Interviewer: The target is the copper export regulator from Pseudomonadota: MASAAKHSTRDQTLDSSVVDQQATTFSISDLAREFHITPRTIRFYEDQGLLSPMREGRTRVFTRRDRTRLKLALRGKRLGFSLVEISYLIGMYDRARDKNTQLSEFLNGLQQRKEALLQQREDIEAVLQEVCNFEQQCRQLLLARAASESATTVVSSGTGSGVSKTASTAAGKAAKADKAA

The starting binder is: SEAVDRLLDREQPLIDEAFAAMDGSDDDPRSRALRQDIRPLQKLVWILSVFILEADEHGDAERYRIFKALYDGAAGLLREAIAELRRVAAAQ

Predicted starting complex, target first:
């Protein structure tokens, strides 16, 4: 029977589609299943202009662009961005010409958020610089300590030769004479 | 947009790890402080992802390059913050 042969052929085609993480089209059911959301939610994003599926007869056909946009929208929602913010940011170029007055007010809010995020980046960079400065100071103290220990070792060797180890005292006196000058 | 879709899929484990780290129930002050650092990084990574997508969709190669570089830096910082939170949690 031809349907049994077609069924086997379809199974081989489905094995191909397992490799197709790079598939270019998706049904509403495919997206709903992948992202664990309802088709109603997907249609809501379409109504907001986020998704622009093609039509194949009466059936919506979503593209990889639609999948990418939906993925970002859902991530933004989990992070607490409002639907208005998400829809505007993801479709910004497409919407700017149509609603300039409303967009101007929204843009002001986005600019404030952008400035806060840029300041956070600068603050992080400043902290990193402070850490680097502290590392440098610690290295200098360790080098100075090592140099002082080497000088002390030389003086100790000379001191071991006599009670008149005034070499340390003589060095101290020379330093004091310079200071008295 | 196919390059952006691949980027987002590649980064999904980082996103999942960040949300899991934020859902931790330990109330240790050190863990709480780290989570306060992680949330802004999550939001920054997300905003930069959107800017990369917009630049790609409109063929703006210069903005794509700039935002991609900022994205890579922010994602790196996020990974380090999550790793530190995990070390603190494992030491409990």
């Amino acid at each position: 029977m031809a349907s049994a042969a077609k069924h086997s052929t379809r199974d081989q085609t489905l094995d191909s589609s397992v490799v197709d993480q790079q598939a270019t089209t998706f049904s509403i059911s495919d997206l709903a299943r992948e992202f664990h959301i309802t088709p109603r939610t997907i249609r809501f994003y379409e109504d907001q202009g986020l998704l622009s599926p093609m039509r194949e007869g009466r059936t919506r056909v979503f593209t990889r662009r639609d999948r990418t946009r939906l993925k970002l929208a859902l991530r933004g929602k989990r992070l607490g961005f409002s639907l208005v913010e998400i829809s505007y940011l993801i479709g910004m170029y497409d919407r700017a010409r149509d609603k300039n007055t409303q967009l101007s007010e929204f843009l002001n809010g986005l600019q404030q958020r952008k400035e806060a995020l840029l300041q956070q980046r600068e603050d992080i960079e400043a902290v990193l610089q402070e850490v680097c400065n502290f590392e440098q100071q610690c290295r200098q103290l360790l080098l100075a300590r090592a140099a002082s220990e080497s000088a002390t070792t030389v003086v100790s060797s000379g001191t071991g030769s006599g009670v008149s180890k005034t070499a340390s005292t003589a060095a101290g006196k020379a330093a004091k004479a310079d200071k008295a000058a | 947009s196919e390059a952006v879709d691949r980027l987002l899929d590649r980064e999904q484990p980082l996103i999942d790890e960040a949300f899991a780290a934020m859902d931790g129930s330990d109330d240790d002050p050190r863990s709480r402080a780290l989570r306060q650092d992680i949330r802004p990084l999550q939001k920054l990574v997300w905003i930069l992802s959107v800017f990369i997508l917009e630049a790609d969709e409109h063929g703006d190669a210069e903005r794509y390059r700039i935002f991609k570089a900022l994205y890579d830096g922010a994602a790196g910082l996020l990974r380090e913050a999550i790793a530190e939170l995990r070390r603190v949690a494992a030491a409990q």

All structures and outcomes here are computed predictions, untested by experiment.

What does L41M+W46H do to the binder?

Designer: It is predicted to weaken binding. In helix 2, binder Trp46 hydrogen-bonds to the target's Leu72 backbone and nestles among Leu79, Phe81, Ile86 and Leu89, while binder Leu41 has no stable contact. The mutant cannot be placed reliably. Histidine may be too small and polar for that pocket, though the mutations aren't separated.

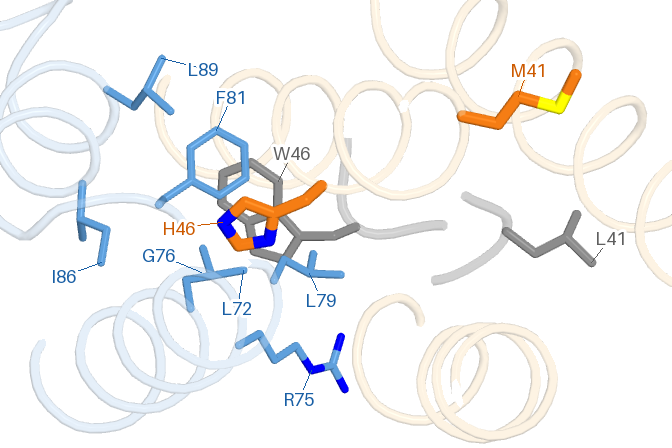
W46H and L41M near target Leu72, Leu79, Phe81 and Leu89, with old side chains gray, new ones orange and target residues blue. Only one of the repeated predictions is pictured each time, with dashes for its possible hydrogen bonds; some don't hold up in repeat predictions, and the text doesn't count them.

Interviewer: And E57L+L70Y?

Designer: That is predicted to be harmless, but brings no gain, so the start remains the working design. Binder Leu57 still touches target Arg65 but loses glutamate's salt bridges to Arg65 and Arg69. The binder shifts, and its Tyr70, in helix 3, grazes target Lys114.

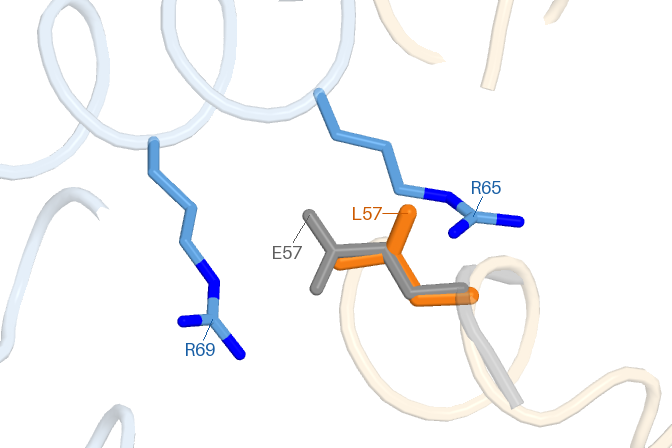
E57L beside target Arg65 and Arg69, with the old binder superimposed on the new pose.

Interviewer: What about V50F?

Designer: It is a poorer predicted binder. Binder Val50, in helix 2, rests against target Leu89 and Ile90. With phenylalanine, no dependable pose emerges, suggesting there is too little room for a ring.

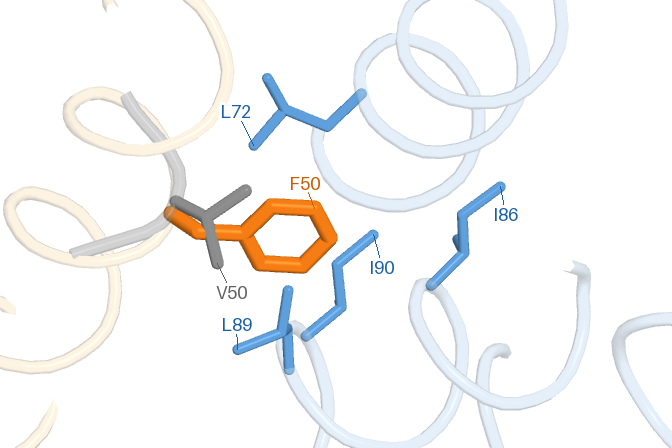
V50F near target Leu89 and Ile90, with the mutant superimposed on the earlier pose.

Interviewer: How does E2Y+D5P fare, in helix 1?

Designer: It is about level by the score and isn't kept. Binder Asp5 forms salt bridges with target Arg64, Arg67 and Lys71, whereas proline only brushes Thr68. Binder Tyr2 leans on target Arg64, perhaps compensating.

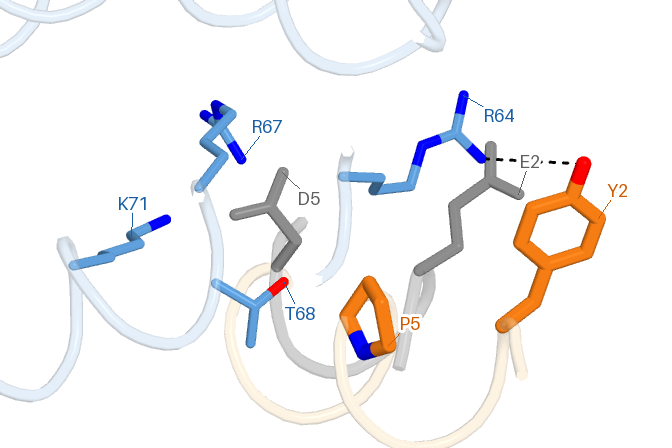
D5P and E2Y beside target Arg64, Arg67, Thr68 and Lys71.

Interviewer: And A74E, in helix 3?

Designer: It is predicted to strengthen binding and joins the working design. Binder Ala74 has no lasting contact, but glutamate reaches target Phe106 and pairs with the positive Arg113. In the altered pose, binder Pro40 and Leu41 also meet that arginine.

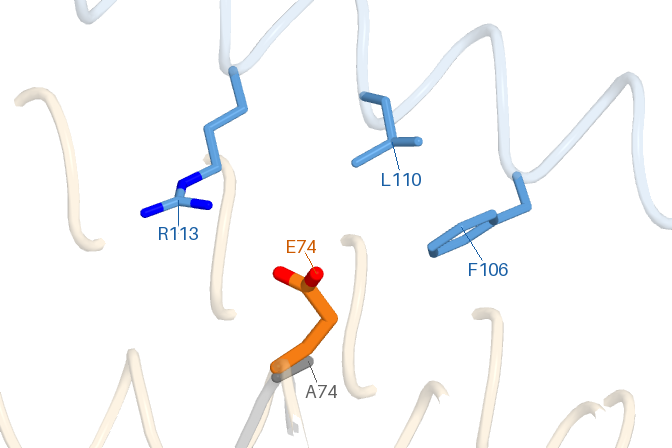
A74E near target Phe106, Leu110 and Arg113, with the old binder superimposed on the new pose.

Interviewer: What happens with F51T+D60R?

Designer: It is far inferior by the score. Binder Phe51, in helix 2, lies against target Leu89, Met92, Gln102 and Glu105; threonine meets Phe106 instead as the binder moves. In a binder loop, Arg60 loses aspartate's hydrogen bond to target Tyr93. Either loss could matter.

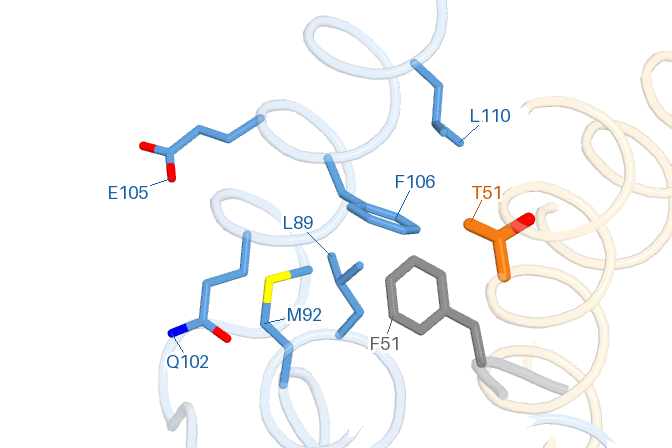
F51T among target Leu89, Met92, Gln102, Glu105 and Phe106.

Interviewer: And L53W+I66T?

Designer: The pair is predicted to be helpful, and both carry forward. Binder Trp53, in helix 2, keeps leucine's contacts with target Arg69 and Leu72 and adds Arg65 and Thr68. Binder Thr66 loses isoleucine's contact with target Lys99. The broader ring plausibly helps, but its effect isn't isolated.

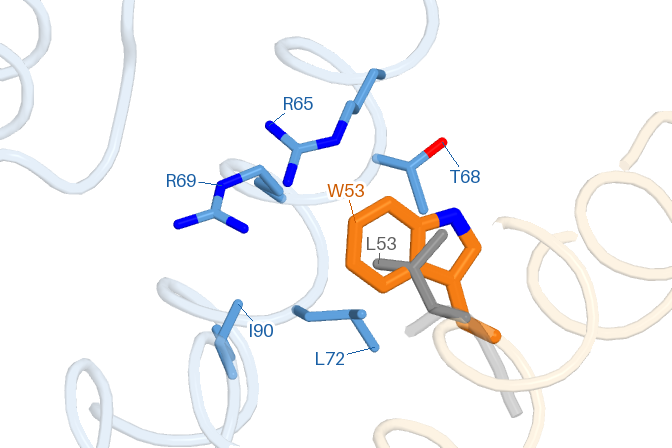
L53W beside target Arg65, Thr68, Arg69 and Leu72.

Interviewer: What about E54F, next door?

Designer: Predicted binding weakens sharply. Binder Glu54 touches target Ile90 and Tyr93; phenylalanine keeps Tyr93 but trades Ile90 for Phe106. The binder's helix 3 also loses contacts with target Lys99 and Leu103, so the ring may disturb neighboring packing.

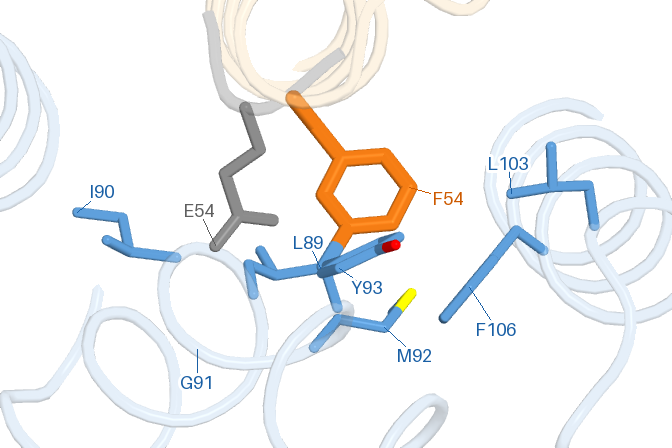
E54F among target Ile90, Tyr93, Leu103 and Phe106.

Interviewer: And W53F+L77A?

Designer: It is predicted to be neutral, so the working design stands. Despite a shifted pose, binder Phe53 retains target Thr68, Arg69 and Leu72, giving up Arg65, so a smaller ring may suffice. Binder position 77 stays off the interface.

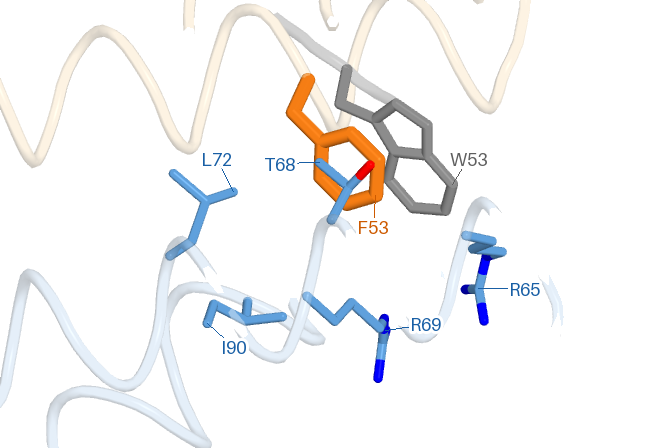
W53F beside target Arg65, Thr68, Arg69 and Leu72.

Interviewer: How does L8E+H58Y compare?

Designer: It is a much poorer predicted binder. Binder Leu8 touches target Leu72 and hydrogen-bonds through its backbone to Arg75. Glutamate instead pairs with target Lys71, while binder Asp9 loses its salt bridges, perhaps through competition. Binder Tyr58 keeps histidine's contacts with target Tyr93 and Asp94 and adds Arg97. Neither mutation can be blamed alone.

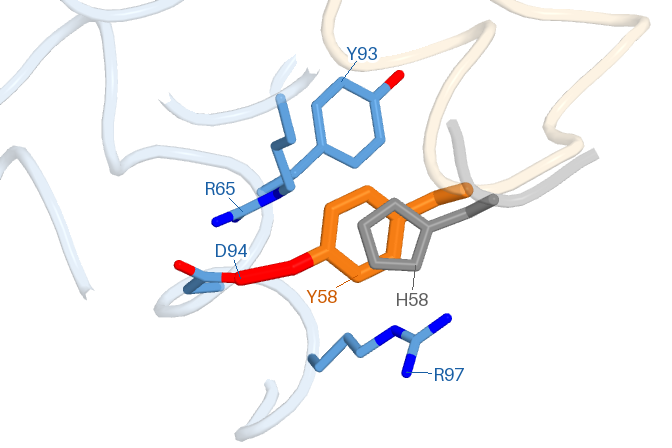
H58Y near target Tyr93, Asp94 and Arg97.

Interviewer: And K43R+V50L?

Designer: That is predicted to be very harmful. Binder Arg43 hydrogen-bonds to the backbone of target Leu79, a residue lysine simply rested against. Binder Leu50 trades target Leu72 for Leu89, and the pose changes. As with V50F, crowding is possible, though arginine may contribute.

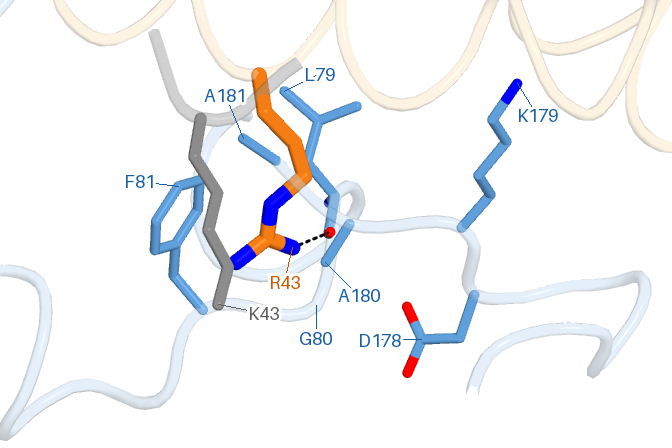
K43R near target Leu79, Gly80 and Phe81.

Interviewer: What does F19D+D26G do?

Designer: It is superior by the score and becomes the working design. In helix 1, binder Phe19 lies against target Arg78 and Leu79; aspartate instead forms a salt bridge with Arg78. Binder Glu11 also pairs with target Arg75, suggesting this basic patch suits acids. Binder loop position 26 has no stable contact either way, but could act indirectly.

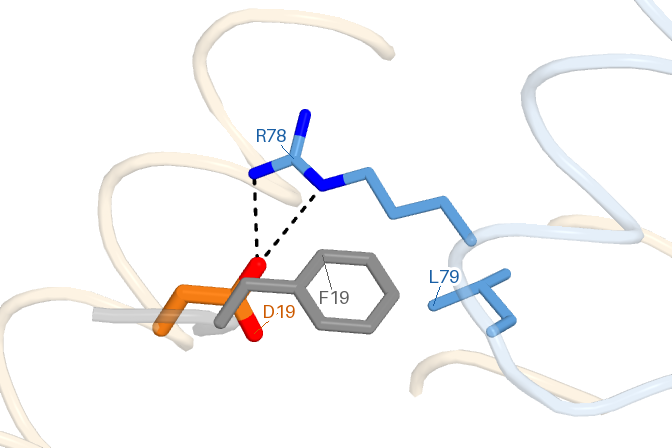
F19D beside target Arg78 and Leu79.

Interviewer: And P40L, in helix 2?

Designer: It is predicted to be harmful. Binder Pro40 touches target Arg113, while leucine moves to Lys114 and Leu117. The binder repositions, losing its Asp37 salt bridge to target Arg113 and its Gln36 hydrogen bond to target Gln120, which may explain the decline.

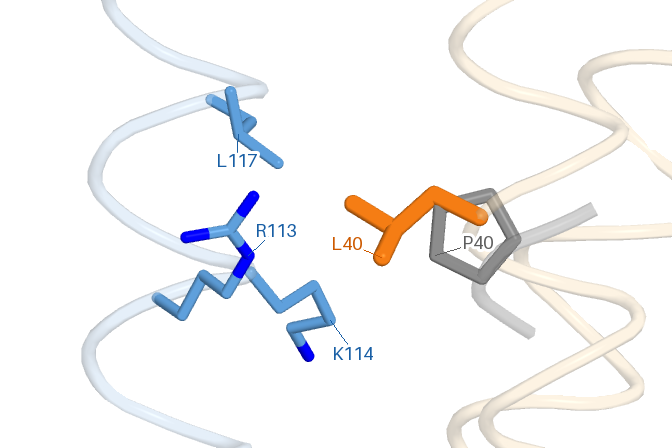
P40L near target Arg113, Lys114 and Leu117.

Interviewer: What about R30Q+F67V?

Designer: This mutant is inferior by the score. Binder Phe67, in helix 3, sits against target Gln102 and Leu103; valine loses both, presumably for lack of reach, and the pose moves. Binder position 30 has no persistent contact before or after.

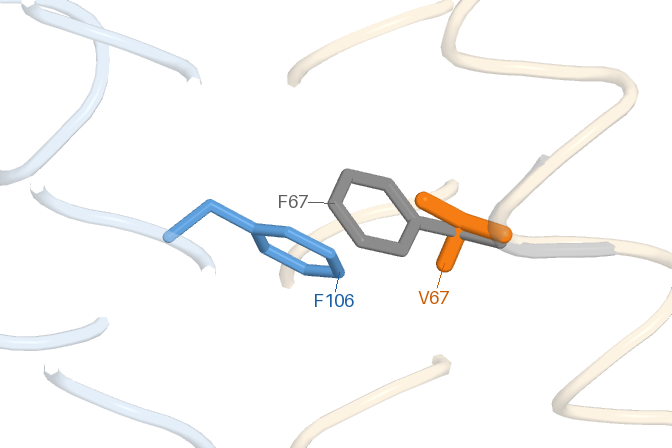
F67V near target Phe106, with the old binder superimposed on the new pose.

Interviewer: And F51E+H58L?

Designer: It is predicted to weaken binding greatly. Binder Glu51 leaves phenylalanine's site at target Leu89, Met92 and Gln102 for Leu103 in a changed pose. Binder Leu58 cannot keep histidine's hydrogen bond to target Asp94. Both mutants lacking Phe51 fare badly, though each carries another mutation.

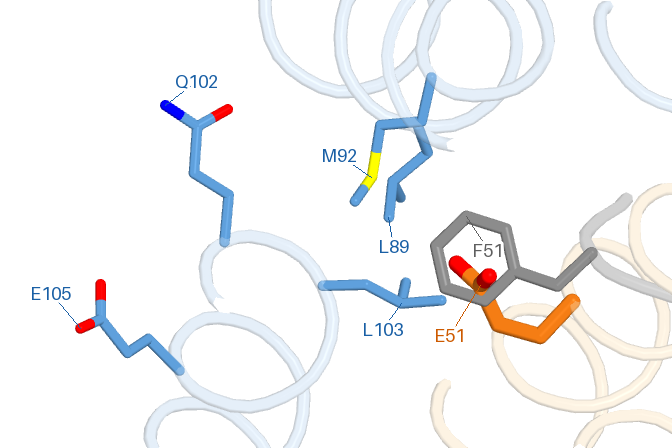
F51E among target Leu89, Met92, Gln102 and Leu103.

Interviewer: How about P40L+I47K?

Designer: It is a better predicted binder, and both mutations stay. Binder Lys47 keeps isoleucine's contact with target Phe81, adds Leu89, and reaches Glu105 with a salt bridge and a hydrogen bond to its backbone. Binder Leu40 touches target Arg113, as proline does. Since P40L alone is unfavorable, I47K appears responsible, probably by pairing a greasy stem with a charged tip.

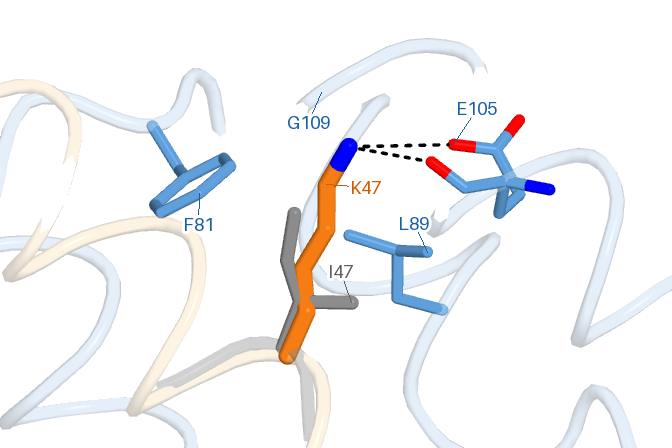
I47K beside target Phe81, Leu89 and Glu105.

Interviewer: Which design is best overall?

Designer: The one carrying F19D+D26G+P40L+I47K+L53W+I66T+A74E, a far better predicted binder than the start: SEAVDRLLDREQPLIDEADAAMDGSGDDPRSRALRQDIRLLQKLVWKLSVFIWEADEHGDAERYRTFKALYDGEAGLLREAIAELRRVAAAQ

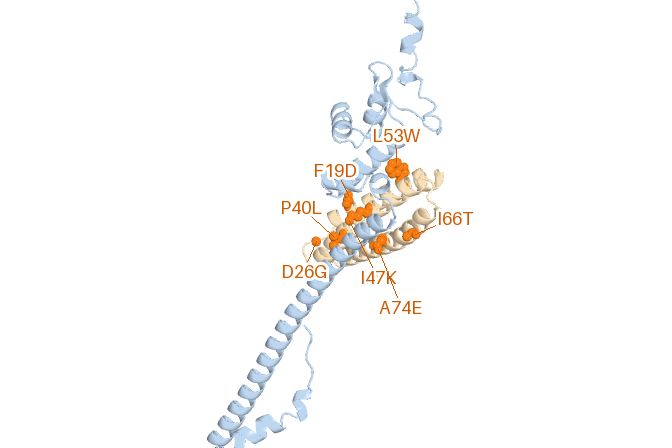
The final complex, with the target pale blue, the binder pale orange and side chains that differ from the start as orange spheres.

Interviewer: What does this target want from a binder?

Designer: The predictions favor an aromatic face on binder helix 2: Trp46 in the target's hydrophobic pocket, Phe51 against target Leu89 and Met92, and a ring at 53, supported by Phe67 in helix 3. Around it they favor matched charges, with binder Asp19 facing target Arg78, Glu74 facing Arg113, and Lys47 facing Glu105.

They disfavor enlarging binder Val50, putting phenylalanine at 54, or introducing Leu40 alone. Paired mutations also suggest keeping binder Leu8, Lys43 and His58, and avoiding smaller or polar replacements at 46, 51 and 67.